# Mutational analysis of a minibinder against ExbD/TolR

The target is the TonB-dependent biopolymer transport protein ExbD/TolR from Alphaproteobacteria, possibly a single domain of it. Its site comprises an exposed strand edge and the neighboring helix, which a 92-residue minibinder meets with one strand and two helices.

Target sequence: MFLTVKADHSLALGEDDVTMGGLASALAVATKGNRDERIFLRADKTVEYGALMGVMDRLRAAGYLRIALVNLQGEAEGSAAPAPDAPP

Starting binder: QHIYEMDLGSPGFAAKFFLFVAQQAVENGDEEKFSKKNIKKMVKEMLRKFGLYKYIDKIKKEVEELVKENEGSPELVKILKRFIEVLDEILN

Backbone model:
């Protein structure tokens, strides 16, 4: 399950917009009450780390202790271009 | 492909969070924003918010292990060492 902190600090759970106040309820629905589910947390690079820590604290308070922080930088340079005609 | 798995019920997540922060700084070219002063503010906020002050020595040792694991990235190691210095200063 992906939780995204957007540049304007709004939250999305998957593709659905959620508020900070509604996050615990939205997670309960999305995980079917499974608090052992790992929540993948990602944030726009402009989001301050204090705000990110605040979201982590809210997840902990809602009982979701298993998280993963996801870095998006791999999308820009996935691999060197496959060289179609690299000489030996 | 950088995924930083954490257990918020264990103090070990702090070291992984600091690795995440350091990696973002290197990849975004923002190393200058991670002065020792700014890192200290962030570390203190983490320790206070999550009740981790009694685990500072453990967290420092874990960041030291991350330095060893990432010796192939000098810019990352530079930032991680700043986290270690800050943790030492708070421990003092």
């Amino acid at each position: 399950m992906f939780l995204t902190v957007k540049a304007d600090h709004s939250l999305a759970l998957g593709e659905d917009d959620v508020t900070m106040g509604g996050l615990a309820s939205a997670l309960a629905v999305a995980t079917k009450g499974n608090r052992d589910e790992r929540i993948f947390l990602r944030a726009d690079k402009t989001v301050e780390y204090g705000a990110l820590m605040g979201v982590m604290d809210r997840l902990r308070a809602a009982g979701y202790l298993r998280i993963a922080l996801v870095n998006l930088q791999g999308e820009a340079e996935g691999s060197a271009a496959p060289a179609p005609d690299a000489p030996p | 492909q950088h995924i930083y798995e954490m257990d918020l019920g264990s103090p070990g997540f702090a070291a992984k969070f600091f690795l995440f922060v350091a990696q973002q700084a290197v990849e975004n070219g923002d190393e200058e924003k991670f002065s020792k002063k700014n890192i200290k503010k962030m570390v203190k906020e983490m320790l206070r918010k999550f009740g981790l002050y009694k685990y500072i020595d453990k967290i420092k040792k874990e960041v030291e292990e991350l330095v060893k694991e990432n010796e192939g990235s000098p810019e990352l190691v530079k930032i991680l060492k700043r986290f270690i210095e800050v943790l030492d200063e708070i421990l003092n």

Every structure and binding outcome here is computed rather than measured. Each candidate mutates the baseline, the best binder so far, and is compared with it.

## 1. p.His2Arg

Binder His2 pairs its backbone with target Asn71. With arginine, predicted affinity rises. Arg2 keeps the strand pairing and also packs against Asn71, which may secure this end of the strand. The candidate becomes the baseline.

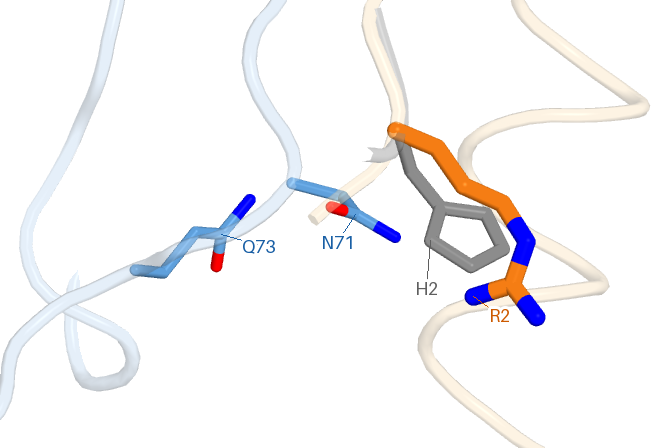
p.His2Arg near target Asn71 and Gln73, with the old side chain gray, the new one orange and target residues blue. In every panel, a dashed line is a polar contact in that particular model; the text counts only contacts that most of the models share.

## 2. p.Val21Ser

Val21, in the binder's first helix, rests against target Tyr49. Predicted affinity is essentially unchanged, and the baseline stays. Serine still reaches the ring, suggesting that a small side chain suffices.

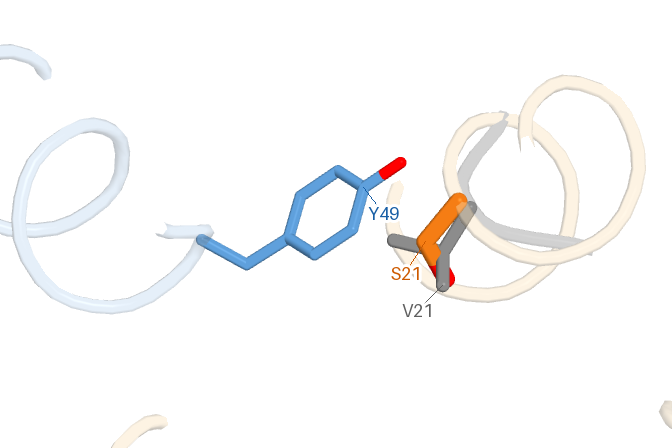
p.Val21Ser beside target Tyr49.

## 3. p.Met6Phe

Met6, on the binder strand, pairs with target Ile67 and packs against Ile67 and Leu69. Predicted affinity falls sharply. Phenylalanine keeps these contacts but loses a backbone hydrogen bond to target Arg38. A rigid ring may fit less well here than flexible methionine.

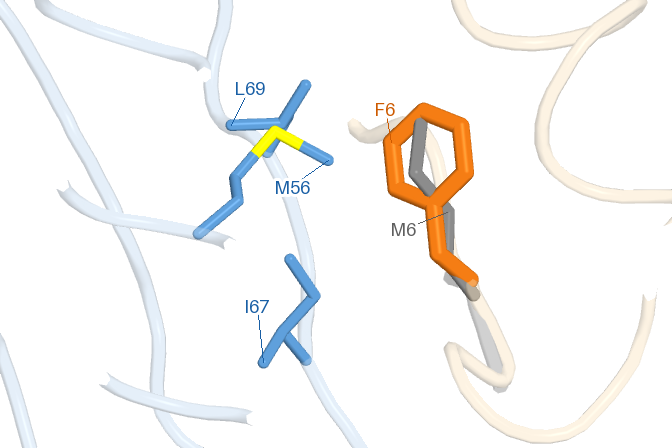
p.Met6Phe with target Met56, Ile67 and Leu69.

## 4. p.Lys49Tyr

Lys49, in the binder's second helix, lies along target Met53, Gly54 and Asp57, with a backbone hydrogen bond to Arg60. The candidate is expected to be a weaker binder. Tyrosine retains only the Asp57 and Arg60 contacts, and removing a positive charge near Asp57 may add to the cost.

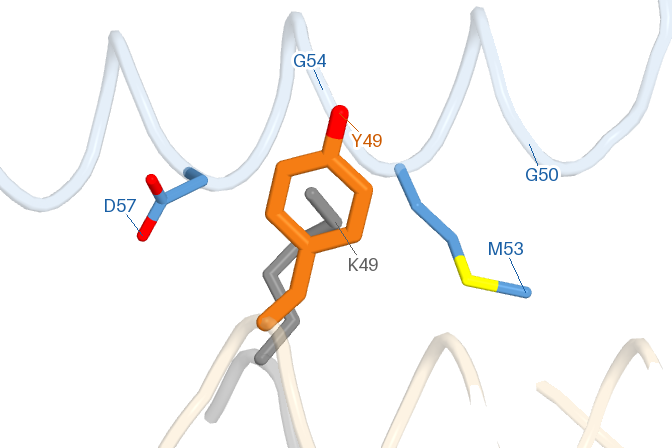
p.Lys49Tyr with target Met53, Gly54 and Asp57.

## 5. p.Asp7Phe

Asp7, on the binder strand, only grazes target Leu65. The result is a large predicted loss. Phenylalanine packs against target Leu65 and Arg66, but binder Phe17 and Phe20 lose target Tyr49, suggesting that the added bulk shifts the binder.

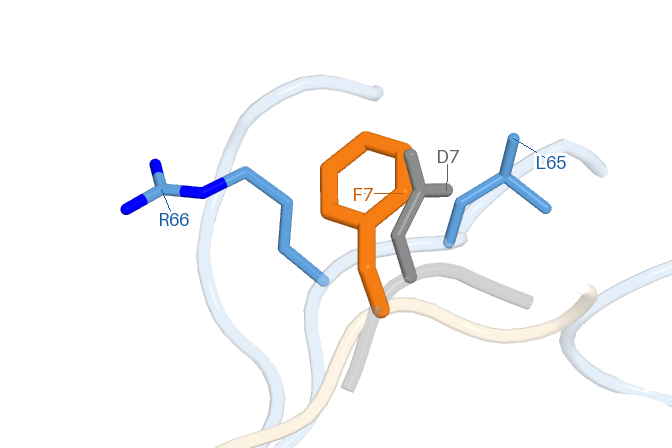
p.Asp7Phe beside target Leu65 and Arg66.

## 6. p.Gly9Asp

Binder loop residue Gly9 has marginal contact with target Leu65. Predicted affinity holds level, and the mutation is not kept. Aspartate packs against Leu65, but a charged group probably gains little from leucine.

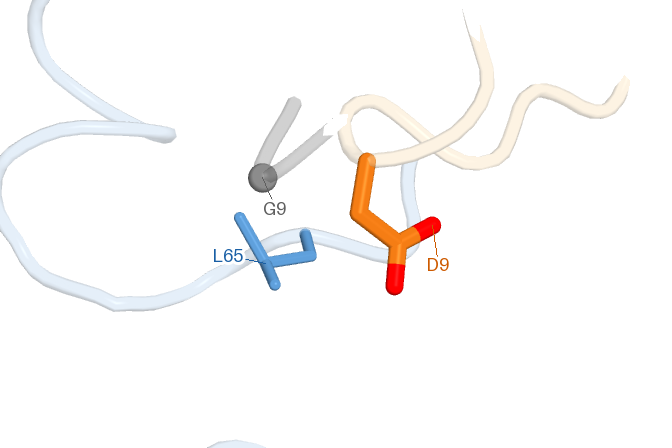
p.Gly9Asp beside target Leu65.

## 7. p.Gln1Trp

The binder's N-terminal Gln1 touches target Val70. Predicted affinity is lower with tryptophan. The ring leaves Val70 for target Leu72, Pro87 and Pro88; the prolines lie in a probably flexible tail that may offer little support.

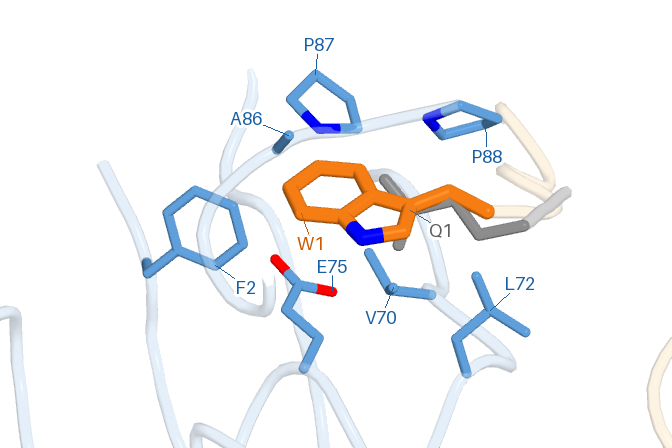
p.Gln1Trp with target Val70, Leu72, Pro87 and Pro88.

## 8. p.Val21Ala, p.Glu27Asp and p.Ser73Lys

Binder Val21 touches target Tyr49, Glu27 hydrogen-bonds to target Asn71, and loop residue Ser73 has no stable target contact. Together the mutations give a predicted gain, and all three enter the baseline.

Ala21 still touches Tyr49, Asp27 keeps the Asn71 bond and packs against target Gln73, and Lys73 stays off the interface. Binder Gln24 switches its hydrogen bond from Asn71 to Tyr49. Shorter side chains may let the first helix settle differently, but no single mutation can be credited.

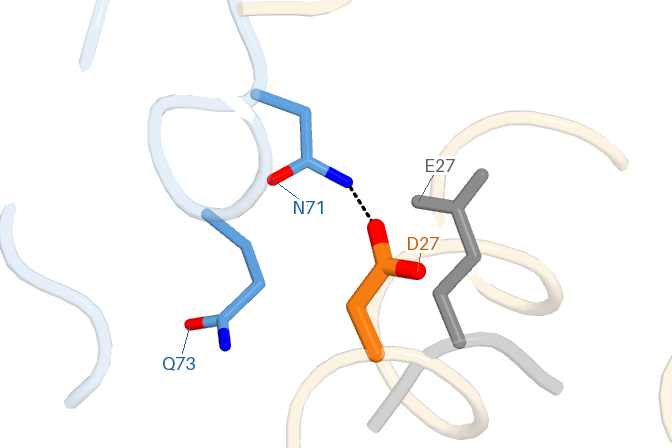
p.Glu27Asp beside target Asn71 and Gln73.

## 9. p.Gln1Met, p.Glu45Leu and p.Phe50Ile

Binder Gln1 touches target Val70 and Glu75, Glu45 touches Met53, and Phe50 covers Met56, Asp57 and Arg60. Predicted affinity falls steeply. Met1 trades Glu75 for Leu72, and Leu45 keeps Met53, but Ile50 makes only a backbone hydrogen bond to Arg60. Losing the aromatic cover is a plausible, though not isolated, cause.

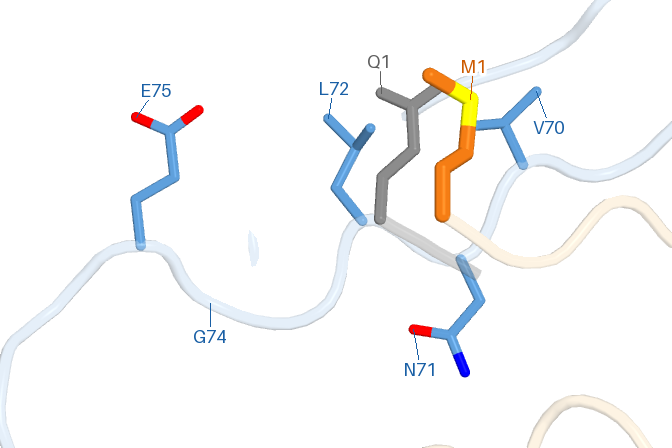
p.Gln1Met with target Val70, Leu72 and Glu75.

## 10. p.Gln1Trp

In the current baseline, binder Gln1 contacts target Val70 and Glu75. Tryptophan again yields a predicted loss. It now packs against target Phe2, Val70 and Leu72 and leaves Glu75, so this exposed terminus may be better served by a polar residue.

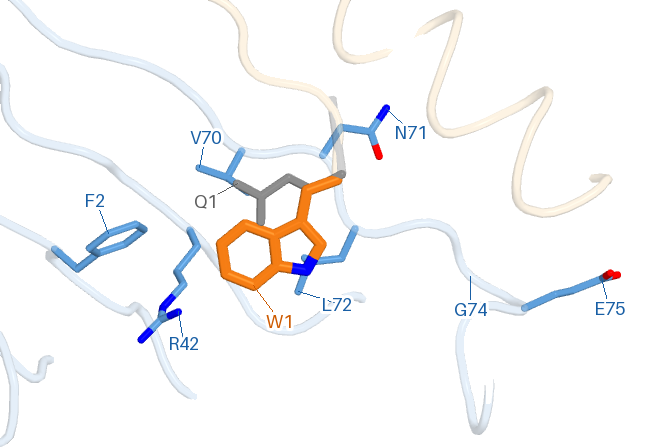
p.Gln1Trp with target Phe2, Val70, Leu72 and Glu75.

## 11. p.Glu5Ser, p.Leu8Ala and p.Phe34Tyr

Binder Glu5 forms a salt bridge with target Arg38, Leu8 nestles among Met56, Arg60, Leu65 and Ile67, and Phe34 touches Tyr49. A much weaker binder is expected. Ser5 loses the salt bridge, Ala8 keeps only its backbone pairing with Leu65, and Tyr34 still meets Tyr49. The lost charge pair and emptied pocket could both contribute.

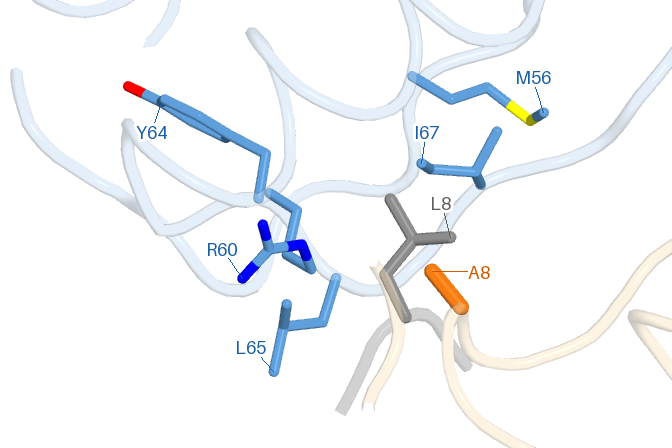
p.Leu8Ala with target Met56, Arg60, Leu65 and Ile67.

## 12. p.Phe20Leu

Phe20, in the binder's first helix, spans target Tyr49, Leu52, Leu69 and Asn71. Predicted affinity falls. Leucine reaches only Leu69, suggesting that a broad ring is needed to bridge the target's helix and strand.

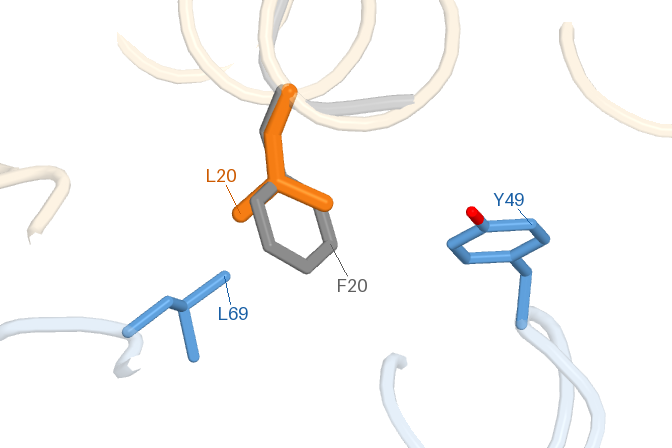
p.Phe20Leu near target Tyr49 and Leu69, with the old binder superimposed on the new pose.

## 13. p.Val43Ala

Val43, in the binder's second helix, has no consistent target contact. Predicted affinity is about the same, and the baseline stands. Alanine also stays clear of the target, which probably explains the tolerance.

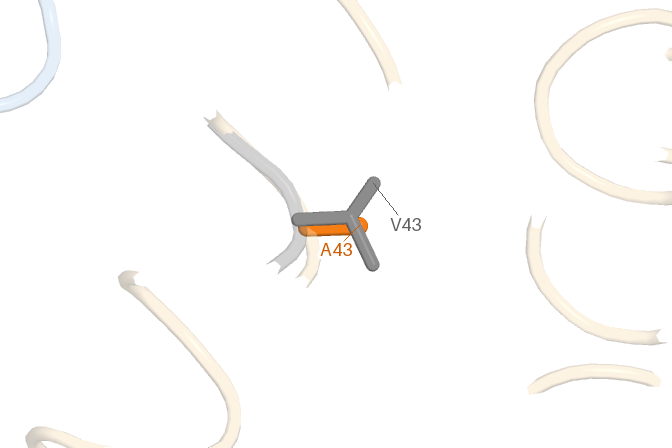
p.Val43Ala, with no target residue close enough to draw.

## 14. p.Leu8Ile, p.Ala21Leu and p.Phe50Gln

Binder Leu8 occupies the pocket by target Met56 and Ile67, Ala21 touches Tyr49, and Phe50 covers Met56, Asp57 and Arg60. Predicted affinity is lower. Ile8 adds target Leu59, while Gln50 replaces packing with hydrogen bonds to Asp57 and Arg60. Leu21 touches Tyr49, but binder Phe20, Gln24 and Phe34 lose it. Crowding at Tyr49 or uncovering Met56 may be responsible.

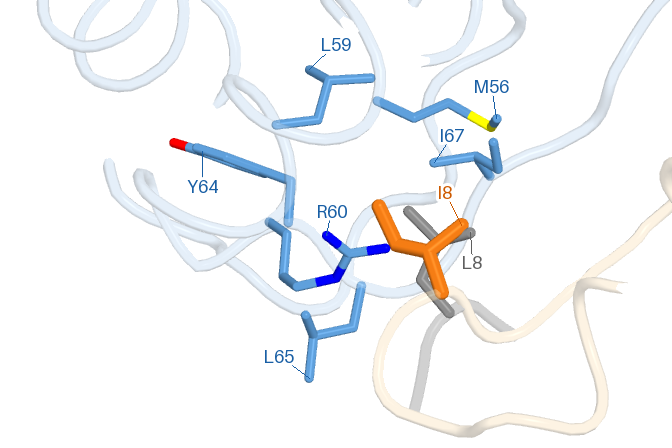
p.Leu8Ile with target Met56, Leu59, Arg60, Leu65 and Ile67.

## 15. p.Arg2Thr, p.Asp7Trp and p.Asp27Ser

Binder Arg2 pairs with target Asn71, Asp7 skims Leu65, and Asp27 contacts Asn71 and Gln73. The predicted loss is large. Thr2 preserves the pairing, Trp7 packs against target Leu65 and Arg66, and Ser27 loses its contacts. The result echoes p.Asp7Phe, though the missing Asn71 hydrogen bond may also matter.

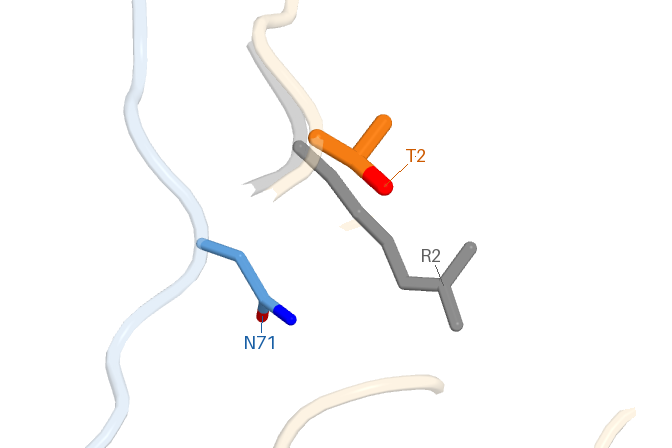
p.Arg2Thr beside target Asn71.

## 16. p.Met46Leu, p.Lys49Arg and p.Leu76Ala

Binder Met46 touches target Met53, Lys49 lies along Met53, Gly54 and Asp57, and Leu76 is away from the interface. Predicted affinity barely moves, so the baseline is retained. Leu46 and Arg49 both touch Met53, and Ala76 makes no steady contact. Conserved hydrophobicity and charge may explain the tolerance, although Arg49 no longer packs against Gly54 or Asp57.

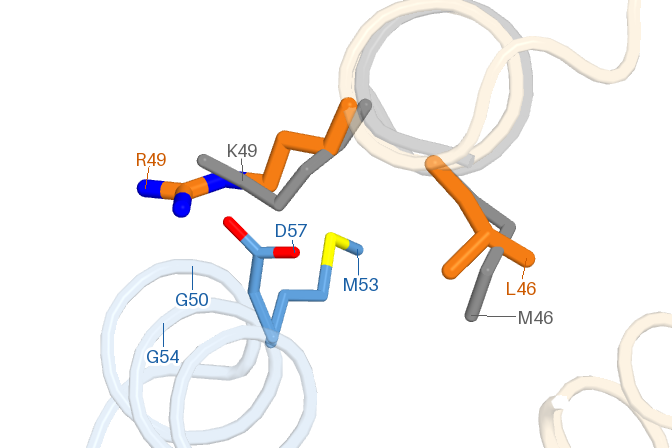
p.Lys49Arg and p.Met46Leu with target Met53, Gly54 and Asp57.

## 17. p.Phe17Pro, p.Ala21Ser and p.Lys49Asn

Binder Phe17 contacts target Tyr49, Leu52, Met53, Met56 and Leu69; Ala21 touches Tyr49, and Lys49 runs along the target helix. Predicted affinity is far lower. Pro17 loses Leu52 and Leu69, Ser21 keeps Tyr49, and Asn49 disengages. Proline may also distort the first helix, but the effects cannot be separated.

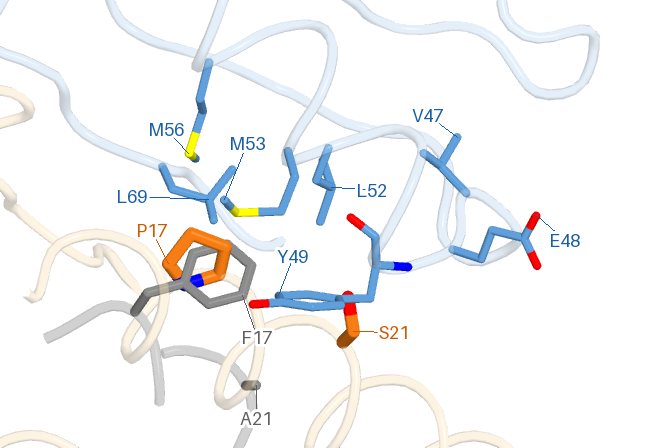
p.Phe17Pro and p.Ala21Ser with target Tyr49, Leu52, Met53, Met56 and Leu69.

## Final design and target preferences

Candidate 8 is the best overall. It carries p.His2Arg, p.Val21Ala, p.Glu27Asp and p.Ser73Lys, has a confidently modelled interface, and is expected to be a stronger binder than the starting design.

Final binder: QRIYEMDLGSPGFAAKFFLFAAQQAVDNGDEEKFSKKNIKKMVKEMLRKFGLYKYIDKIKKEVEELVKENEGKPELVKILKRFIEVLDEILN

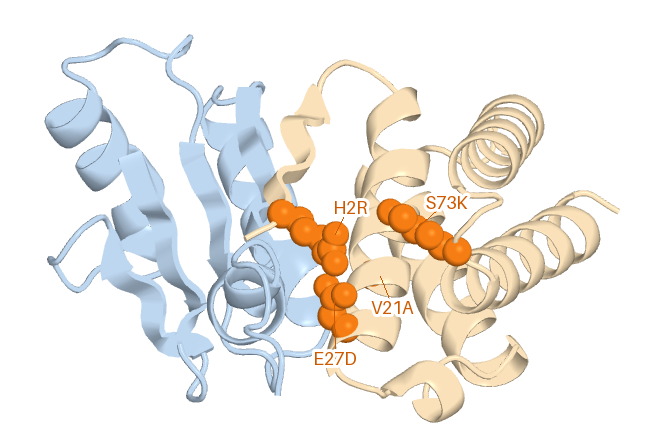
The final complex, with the target pale blue, the binder pale orange and side chains that differ from the start as orange spheres.

The predictions favor a binder whose residues 2, 4, 6 and 8 pair their backbones with target Asn71, Leu69, Ile67 and Leu65. Beside this strand, they favor methionine at binder position 6, a leucine-sized residue at 8, and aromatic rings at 17, 20 and 50 covering the hydrophobic surface around target Tyr49, Met53, Met56 and Leu69.

At the rim, the favored binder residues are Arg2 and Asp27 near target Asn71, Glu5 opposite Arg38, a small residue at 21 against Tyr49, and a long cation at 49 near Asp57. Support for positions 5, 8, 17, 27 and 50 rests on combined mutations and is less certain. The predictions disfavor aromatic replacements at binder positions 1, 6, 7 and 49, even where these add contacts, and smaller side chains in place of the central phenylalanines.